The target is an archaeal dihydroneopterin aldolase.

Target sequence: MPTEREAAAFEAGIKLGALYHQFVGSPVSAETAESLEVAMEESISLQPFVRSVSVEIDRQMLGRNVFGYGELAGKMLRAEVEIDRHGARVRARLEYDPQADYPLMSLLD

Starting nanobody, numbered sequentially like the target: QVQLQESGGGLVQPGGSLRLSCAASGSLDSSIYVGWYRQPPGKQREWVATINPRGLTNYADSVKGRFAISRDNAKNTVYLQMNDLKPEDTAVYYCNAPDEDDESWGQGTQVTVSS

Backbone model:
């Protein structure tokens, strides 16, 4: 049987994965990025065991097509979640790793 | 290191209100989550409320609608407004800023709700 801490870590992974896969690909511009950050924070915060979530889109990575917008990519995202499941607290982070060229998801101490 | 100081606790009758303060001695930046927790007599510490750097709030079901967390970044202070207090809210209340360390707990402030 998993420990409460193992279960909380699993929930943290689910929430970061949901944040990534539900929002990556969304149209975004410099003008709408803040609204999208708020929407992501509020959406993930509704879910079970979430105590806190913070999302930042790197405006310097935003592209712009001929219509003035780009698509949200995982490398643009920095996010942190705090999970509390039955007293077990876990923090996790999504952050782009330029060396690996990869949006890494990791547990924090 | 960030030092946290809780204040504002006291003795209050059921239905009363209190406002708790959590003052940070170090600088809080926009990346710091701040949470309130409480430890009722003879029980484990439990989560009460959290506020993120943007000001997004979240609450335990037992306090939702009665408690309000807020922050004043200019004063490096987080508040917990507690309304419609009930005897089960009796506890030592702690604030915590987990982004600094899990060990950054304040000293706590006693809230006692009794008739």
């Amino acid at each position: 049987m998993p420990t409460e801490r193992e279960a909380a870590a699993f929930e943290a992974g689910i929430k970061l994965g949901a944040l990534y896969h539900q929002f990556v690909g969304s149209p975004v511009s410099a003008e709408t990025a803040e609204s999208l950050e708020v929407a992501m924070e509020e959406s993930i915060s509704l879910q079970p065991f979430v105590r806190s979530v913070s999302v930042e889109i790197d405006r310097q990575m935003l592209g712009r097509n001929v219509f003035g917008y780009g698509e949200l990519a995982g490398k643009m995202l920095r996010a942190e979640v705090e999970i509390d499941r039955h007293g077990a607290r876990v923090r996790a982070r999504l952050e782009y790793d330029p060396q690996a060229d990869y949006p890494l998801m990791s547990l924090l101490d | 290191q960030v030092q946290l100081q809780e204040s504002g606790g006291g003795l209050v009758q059921p239905g009363g209100s209190l406002r708790l303060s959590c003052a940070a001695s170090g600088s809080l930046d926009s990346s710091i989550y701040v949470g309130w927790y409480r430890q009722p007599p003879g029980k484990q510490r439990e989560w009460v409320a959290t506020i993120n750097p943007r000001g997004l709030t979240n609450y335990a079901d037992s306090v939702k609608g009665r408690f309000a967390i807020s922050r004043d970044n200019a004063k490096n202070t987080v508040y917990l407004q507690m309304n419609d207090l009930k005897p089960e809210d009796t506890a030592v209340y702690y604030c915590n800023a987990p982004d600094e360390d899990d060990e950054s707990w304040g000293q706590g402030t006693q809230v006692t709700v009794s008739s």

All structures and outcomes here come from computational predictions, and no affinity was measured.

Trial 1 made R54G/D102T in the binder. R54, in CDR2, had packed against target E37, V38 and E41, formed salt bridges with the glutamates and hydrogen-bonded to the V55 backbone. D102, in CDR3, had only grazed target R89, R91 and D109. The modelled interface deteriorated, and the variant could not be placed reliably. Stripping the side chain that engaged the acidic helix was the likelier cause, though neither substitution was tested alone.

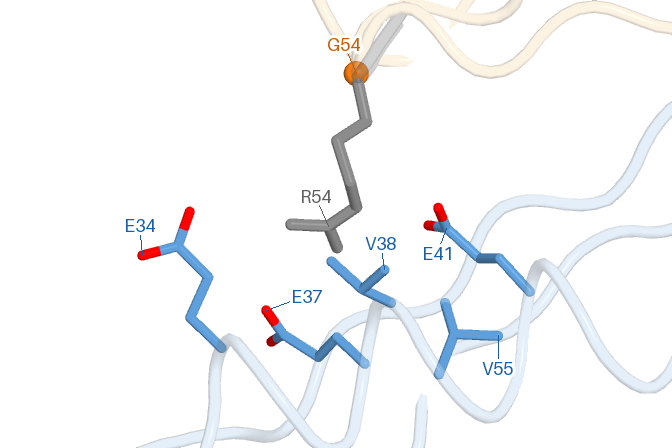
R54G overlaid on the earlier pose near target E37, V38 and E41, with the old side chain gray, the new one orange and target residues blue. These views use one predicted model apiece and draw its polar contacts as dashes; the text counts only contacts that most of the models share.

Trial 2 introduced I32R/Y33W in CDR1, where I32 had made no lasting contact and Y33 had rested on target S52. The modelled interface improved, and both substitutions were kept. W33 spread across target S52, V53, E80, V81 and E82 and hydrogen-bonded to E82, while R32 made no consistent contact. In CDR3, D101 gained a salt bridge to target R93, and the E100 and D102 backbones bonded to R93 and R91, respectively. The larger ring plausibly covered the target's strands better, but the credit belonged to the pair.

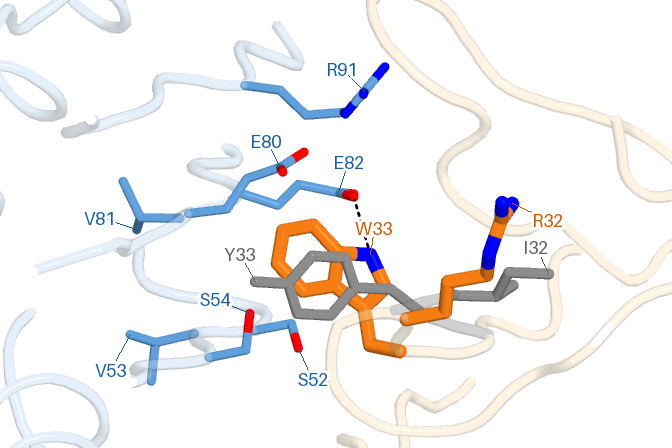
Y33W and I32R with target S52, V53, E80, V81 and E82.

Trial 3 combined D29S, at a CDR1 position with no stable contact, with R54H, replacing the arginine salt-bridged to target E37 and E41. The modelled interface improved, making this the best design so far. H54 packed against target E34, E37, V38 and E41 and hydrogen-bonded to E37 and E41. S29 made no regular contact, and W33 lost its bond to E82. A compact polar ring may have suited the helix better than a long cation, although D29S could also have contributed.

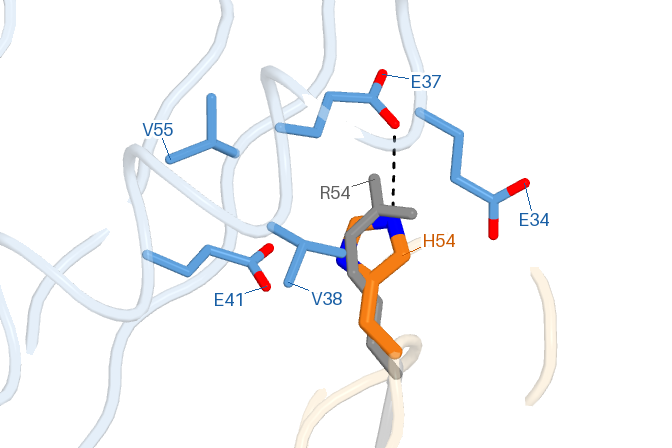
R54H with target E34, E37, V38 and E41.

Trial 4 tested N52Y/L56V in CDR2. Binder N52 had hydrogen-bonded to target E41 and the V53 backbone, and L56 had leaned on E41. The modelled interface deteriorated sharply, with no dependable pose. Tyrosine was probably too bulky to replace a small amide linking helix and strand, though the valine's share was not isolated.

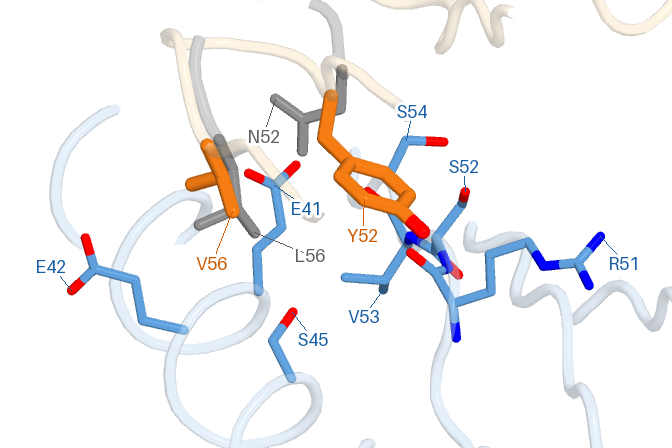
N52Y and L56V overlaid on the earlier pose near target E41, E42 and V53.

In trial 5, T50S/D102E changed a CDR2 threonine that packed against and hydrogen-bonded to target S52, and an aspartate whose backbone bonded to target R91. A large deterioration of the modelled interface followed. S50 kept the hydrogen bond but not the packing. E102 lost steady contact, and binder E100 and D101 let go of target R93. Together, these conservative substitutions seemed to loosen both the CDR2 fit and the CDR3 attachment.

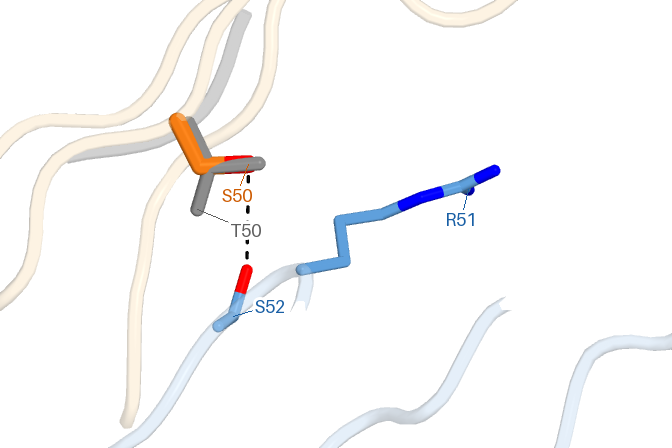
T50S with target R51 and S52.

Trial 6 made N52P/P98T, replacing the amide bonded to target E41 and V53 and a CDR3 proline that brushed target E80 and R91. The modelled interface deteriorated severely, and no trustworthy pose emerged. Proline could not supply the asparagine's hydrogen bonds, and moving prolines may have reshaped both loops.

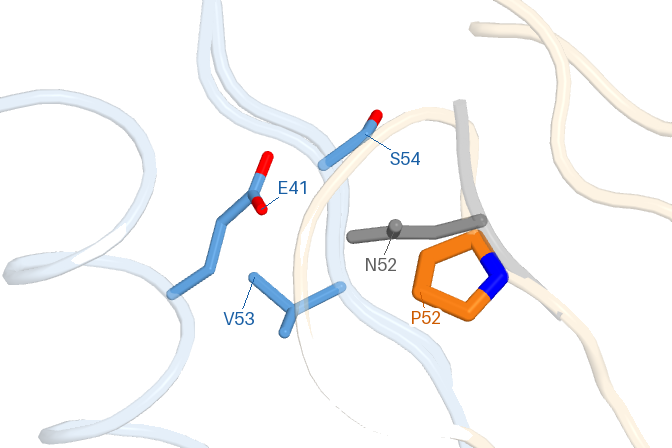
N52P overlaid on the earlier pose near target E41, V53 and S54.

Trial 7 paired W33F with D101T. W33 had covered target S52 to S54 and E80 to E82, and D101 had formed a salt bridge with target R93. The modelled interface deteriorated markedly. F33 no longer reached V81 or E82, T101 only skimmed target R91 and D109, and binder T50 lost its bond to S52. Binder E100 took over the R93 salt bridge, apparently without making up for the combined losses.

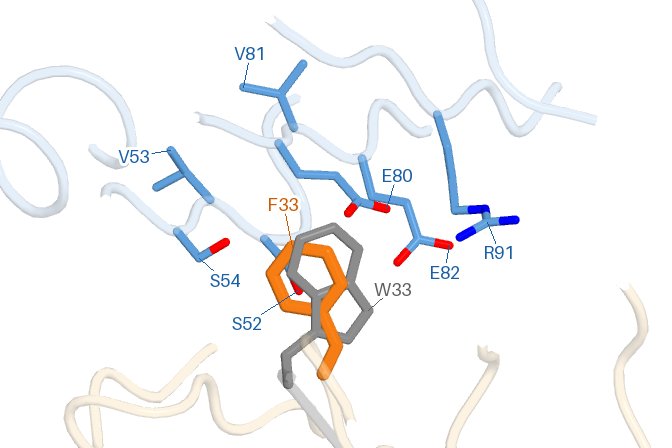
W33F with target S52 to S54 and E80 to E82.

Trial 8 made S31D/D101G. S31, in CDR1, had lightly touched target S54 and E56, while D101 had paired with target R93. Here the modelled interface deteriorated greatly. Neither new residue held a contact, and the E100 backbone bond to R93 disappeared. Losing the R93 attachment was a plausible cause, although an aspartate near target E56 could also have been unfavorable.

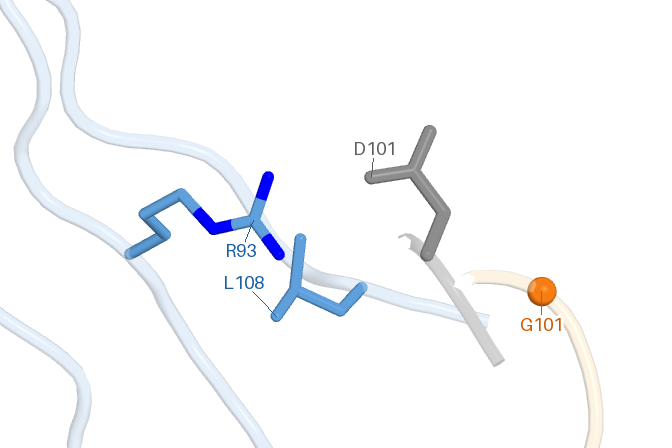
D101G with target R93 and L108.

Trial 9 tried N58F alone, replacing a CDR2 amide that hydrogen-bonded to the backbone of target V50 and R51. The modelled interface deteriorated. F58 packed against target S45, R51, S52 and V53, but the backbone bonds were gone, and binder E100 and D101 lost their links to R93. The added packing apparently could not replace the polar contacts, and the distant losses suggested that the binder had shifted.

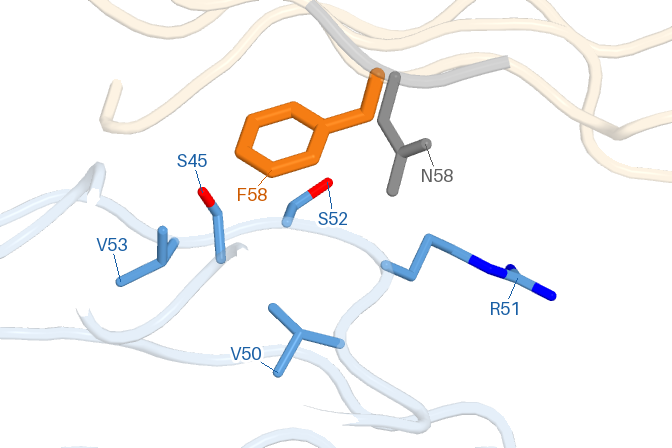
N58F with target S45 and V50 to V53.

Trial 10 combined T50N with D101L, altering the threonine that held target S52 and the aspartate paired with target R93. The modelled interface deteriorated steeply, leaving the pose uncertain. Leucine could not form the salt bridge, and asparagine may have fitted S52 poorly, but their effects could not be separated.

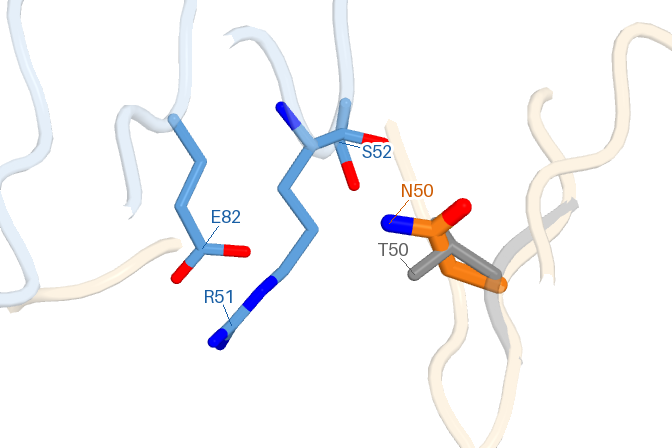
T50N overlaid on the earlier pose near target R51, S52 and E82.

Trial 11 introduced H54N/N58K. H54 had sat against the target's acidic helix, and N58 had bonded to the backbone of target V50 and R51. The result was a large deterioration of the modelled interface, without a credible pose. Asparagine offered the helix less surface, and lysine may have put positive charge too near R51. Either could have been responsible.

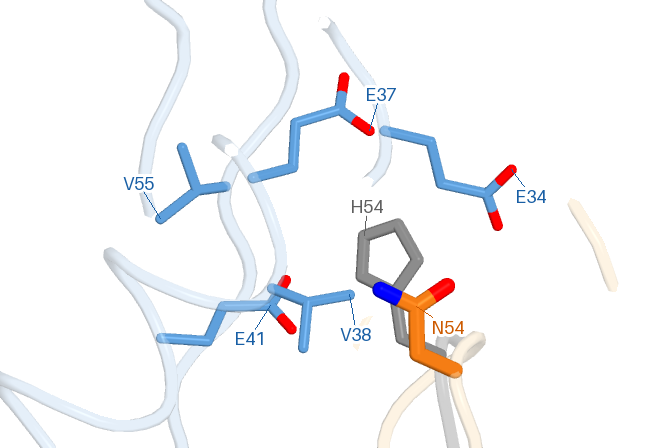
H54N overlaid on the earlier pose near target E34, E37, V38 and E41.

In trial 12, L56V/P98A shortened the leucine resting on target E41 and replaced the proline grazing target E80 and R91. The modelled interface deteriorated. V56 packed against E41 and E42, and A98 still brushed R91. Binder N58 traded its bond to the V50 backbone for one to target S45, while T50 gained a bond to the R51 backbone. These rearrangements did not clearly explain the decline.

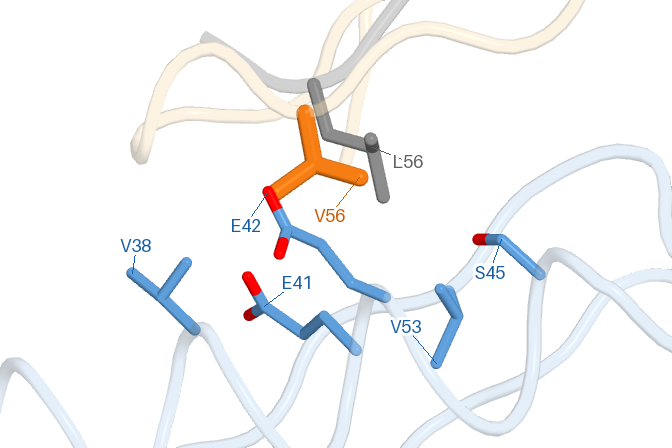
L56V with target E41, E42 and S45.

Trial 13 made S31I/W33V, changing the serine at the edge of target S54 and E56 and the tryptophan lying across the strands. The modelled interface deteriorated. I31 made no lasting contact, and V33 reached only target S52. Binder T50 and N58 also lost their bonds to S52 and V50, respectively. The shrunken footprint at position 33 was the likelier cause, though it was not isolated.

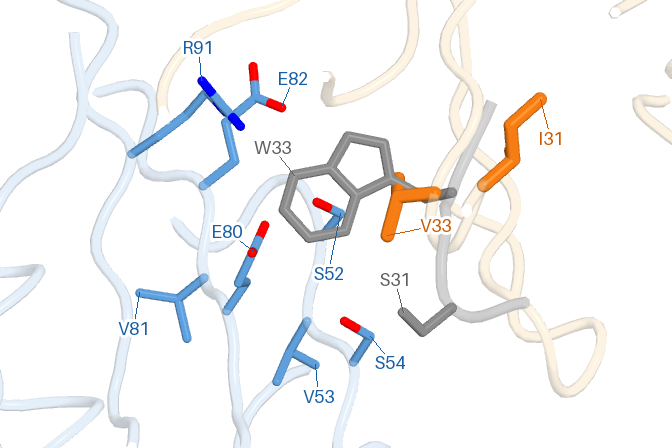
W33V and S31I with target S52 to S54 and E80 to E82.

Trial 14 tested N52P by itself, again replacing the asparagine bonded to target E41 and the V53 backbone. The modelled interface deteriorated drastically, and the binder had no reliable placement. This substitution was therefore damaging even without P98T, probably through lost hydrogen bonds, a distorted CDR2 or both.

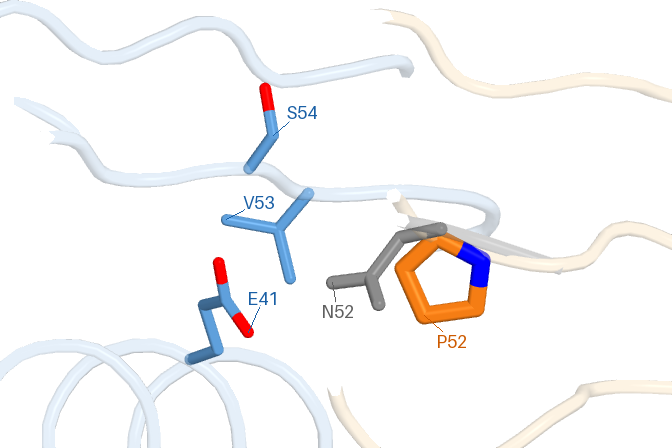
N52P overlaid on the earlier pose near target E41, V53 and S54.

Trial 15 made N58V at the position bonded to the backbone of target V50 and R51. The modelled interface deteriorated substantially. V58 made only glancing contact with target S45, V50 and R51. Like phenylalanine, valine lacked the hydrogen-bonding amide, but it also offered little packing in return, which may explain why it fared worse.

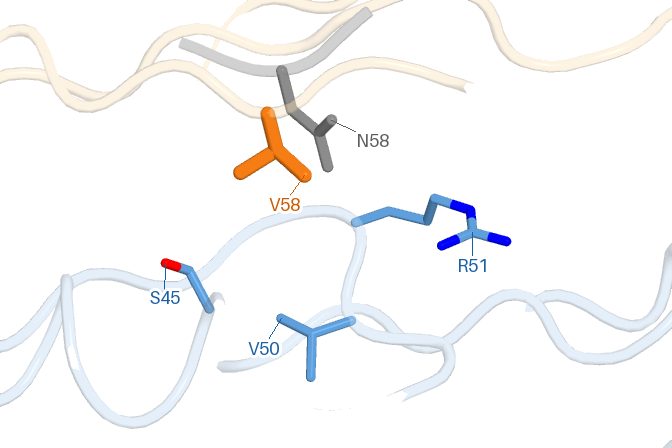
N58V with target S45, V50 and R51.

Trial 16 made S31L, replacing the serine that grazed target S54 and E56. The modelled interface improved, and this became the best design so far. L31 had no persistent target contact, but the binder's E100 backbone gained a hydrogen bond to target R91. The benefit was presumably indirect, perhaps through loop shape, since the leucine's own contacts did not explain it.

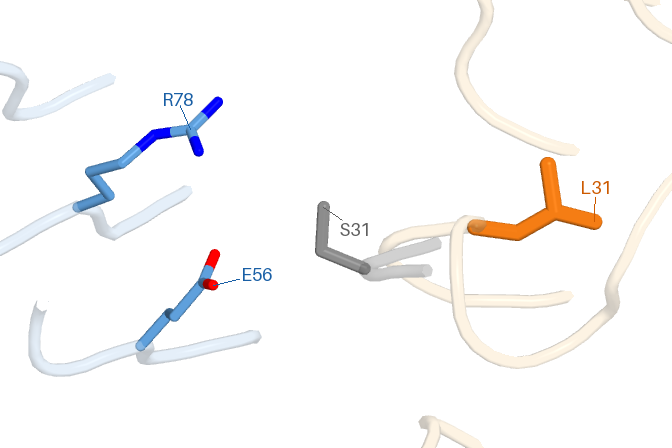
S31L with target E56 and R78.

Trial 17 combined L56S with E103G. L56 had packed against target E41, and E103, in CDR3, had formed a salt bridge with target R89 while lying near the like-charged E82. The modelled interface deteriorated considerably. S56 hydrogen-bonded to E41, but G103 lost contact, and the binder's framework residue Y37 lost its bond to R89. Binder R32 also left target S54 and approached R91. Weaker attachment at R89, lost leucine packing or both probably outweighed any relief from repulsion.

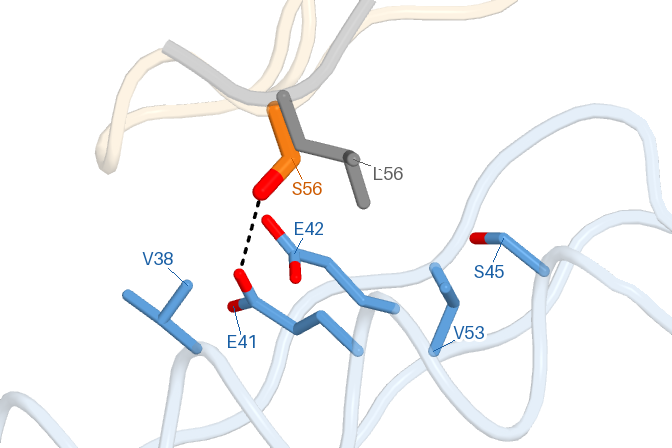
L56S with target V38, E41 and E42.

Trial 18 tested P98A alone, at the proline that lightly touched target E80 and R91. The modelled interface deteriorated sharply. A98 still grazed R91, but binder R32 lost its packing on target S54, W33 lost V53 and S54, and E100 moved near the like-charged E80. Proline's rigidity may have held CDR3 in a shape that let CDR1 seat properly.

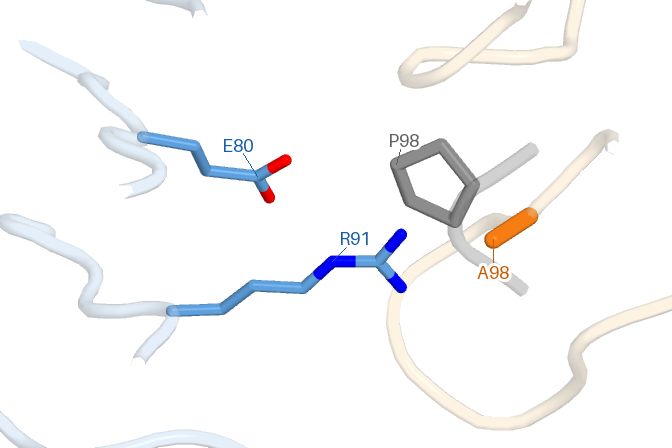
P98A with target E80 and R91.

Trial 19 made R32T/H54R. By then, R32 packed against target S54 and E80 and formed a salt bridge with E80, despite nearby R78 and R93. H54 lay against target E34, E37, V38 and E41. The modelled interface deteriorated heavily. T32 kept only the E80 packing. R54 regained its salt bridges and V55 backbone bond but missed E34 and V38, and the binder's E100 backbone lost its bond to R91. The restored salt bridges apparently did not offset the pair's losses.

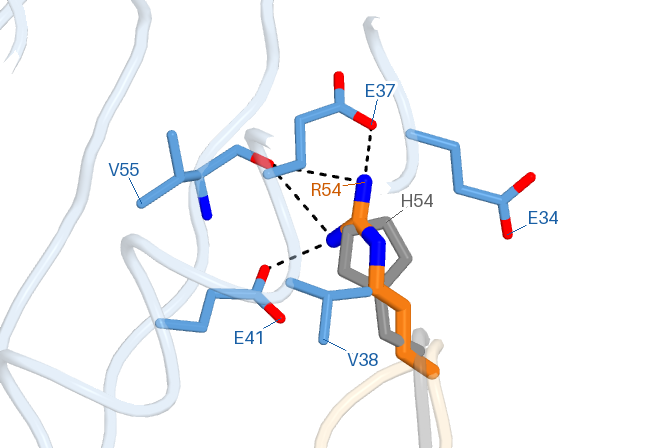
H54R with target E34, E37, V38, E41 and V55.

The best design overall came from trial 16 and carried D29S/S31L/I32R/Y33W/R54H. Its modelled interface was confidently predicted and greatly improved over the start.

Final sequence: QVQLQESGGGLVQPGGSLRLSCAASGSLSSLRWVGWYRQPPGKQREWVATINPHGLTNYADSVKGRFAISRDNAKNTVYLQMNDLKPEDTAVYYCNAPDEDDESWGQGTQVTVSS

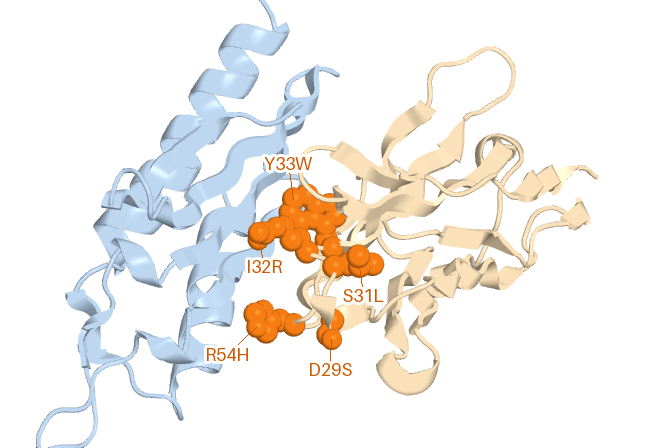
The whole final complex, with the target pale blue, the binder pale orange and side chains that differ from the start as orange spheres.

Against the target's acidic helix and neighboring strand, the predictions favored a binder with compact, hydrogen-bonding CDR2 side chains. These were N52 linking target E41 and V53, N58 reaching the backbone of target V50 and R51, T50 on target S52, and H54 against the helix, with L56 adding packing on E41. Single substitutions argued against proline at 52 and hydrophobic residues at 58, while the preferences at 50, 54 and 56 rested on paired changes.

Across the strands, the predictions favored a broad aromatic ring, W33, with R32 beside it pairing with target E80, again on paired evidence. Leucine at binder position 31 and proline at 98 were each favored in single substitutions despite little direct contact. The target's R89, R91 and R93 were best met by an acidic CDR3, with D101 and E103 forming salt bridges and the E100 and D102 backbones adding hydrogen bonds. Framework Y37 and W47 completed the contact at target R51, with Y37 also reaching R89, but neither was varied. The predictions disfavored variants that shrank the ring at 33, removed the charge at 101 or 103, or traded backbone hydrogen bonds for hydrophobic bulk.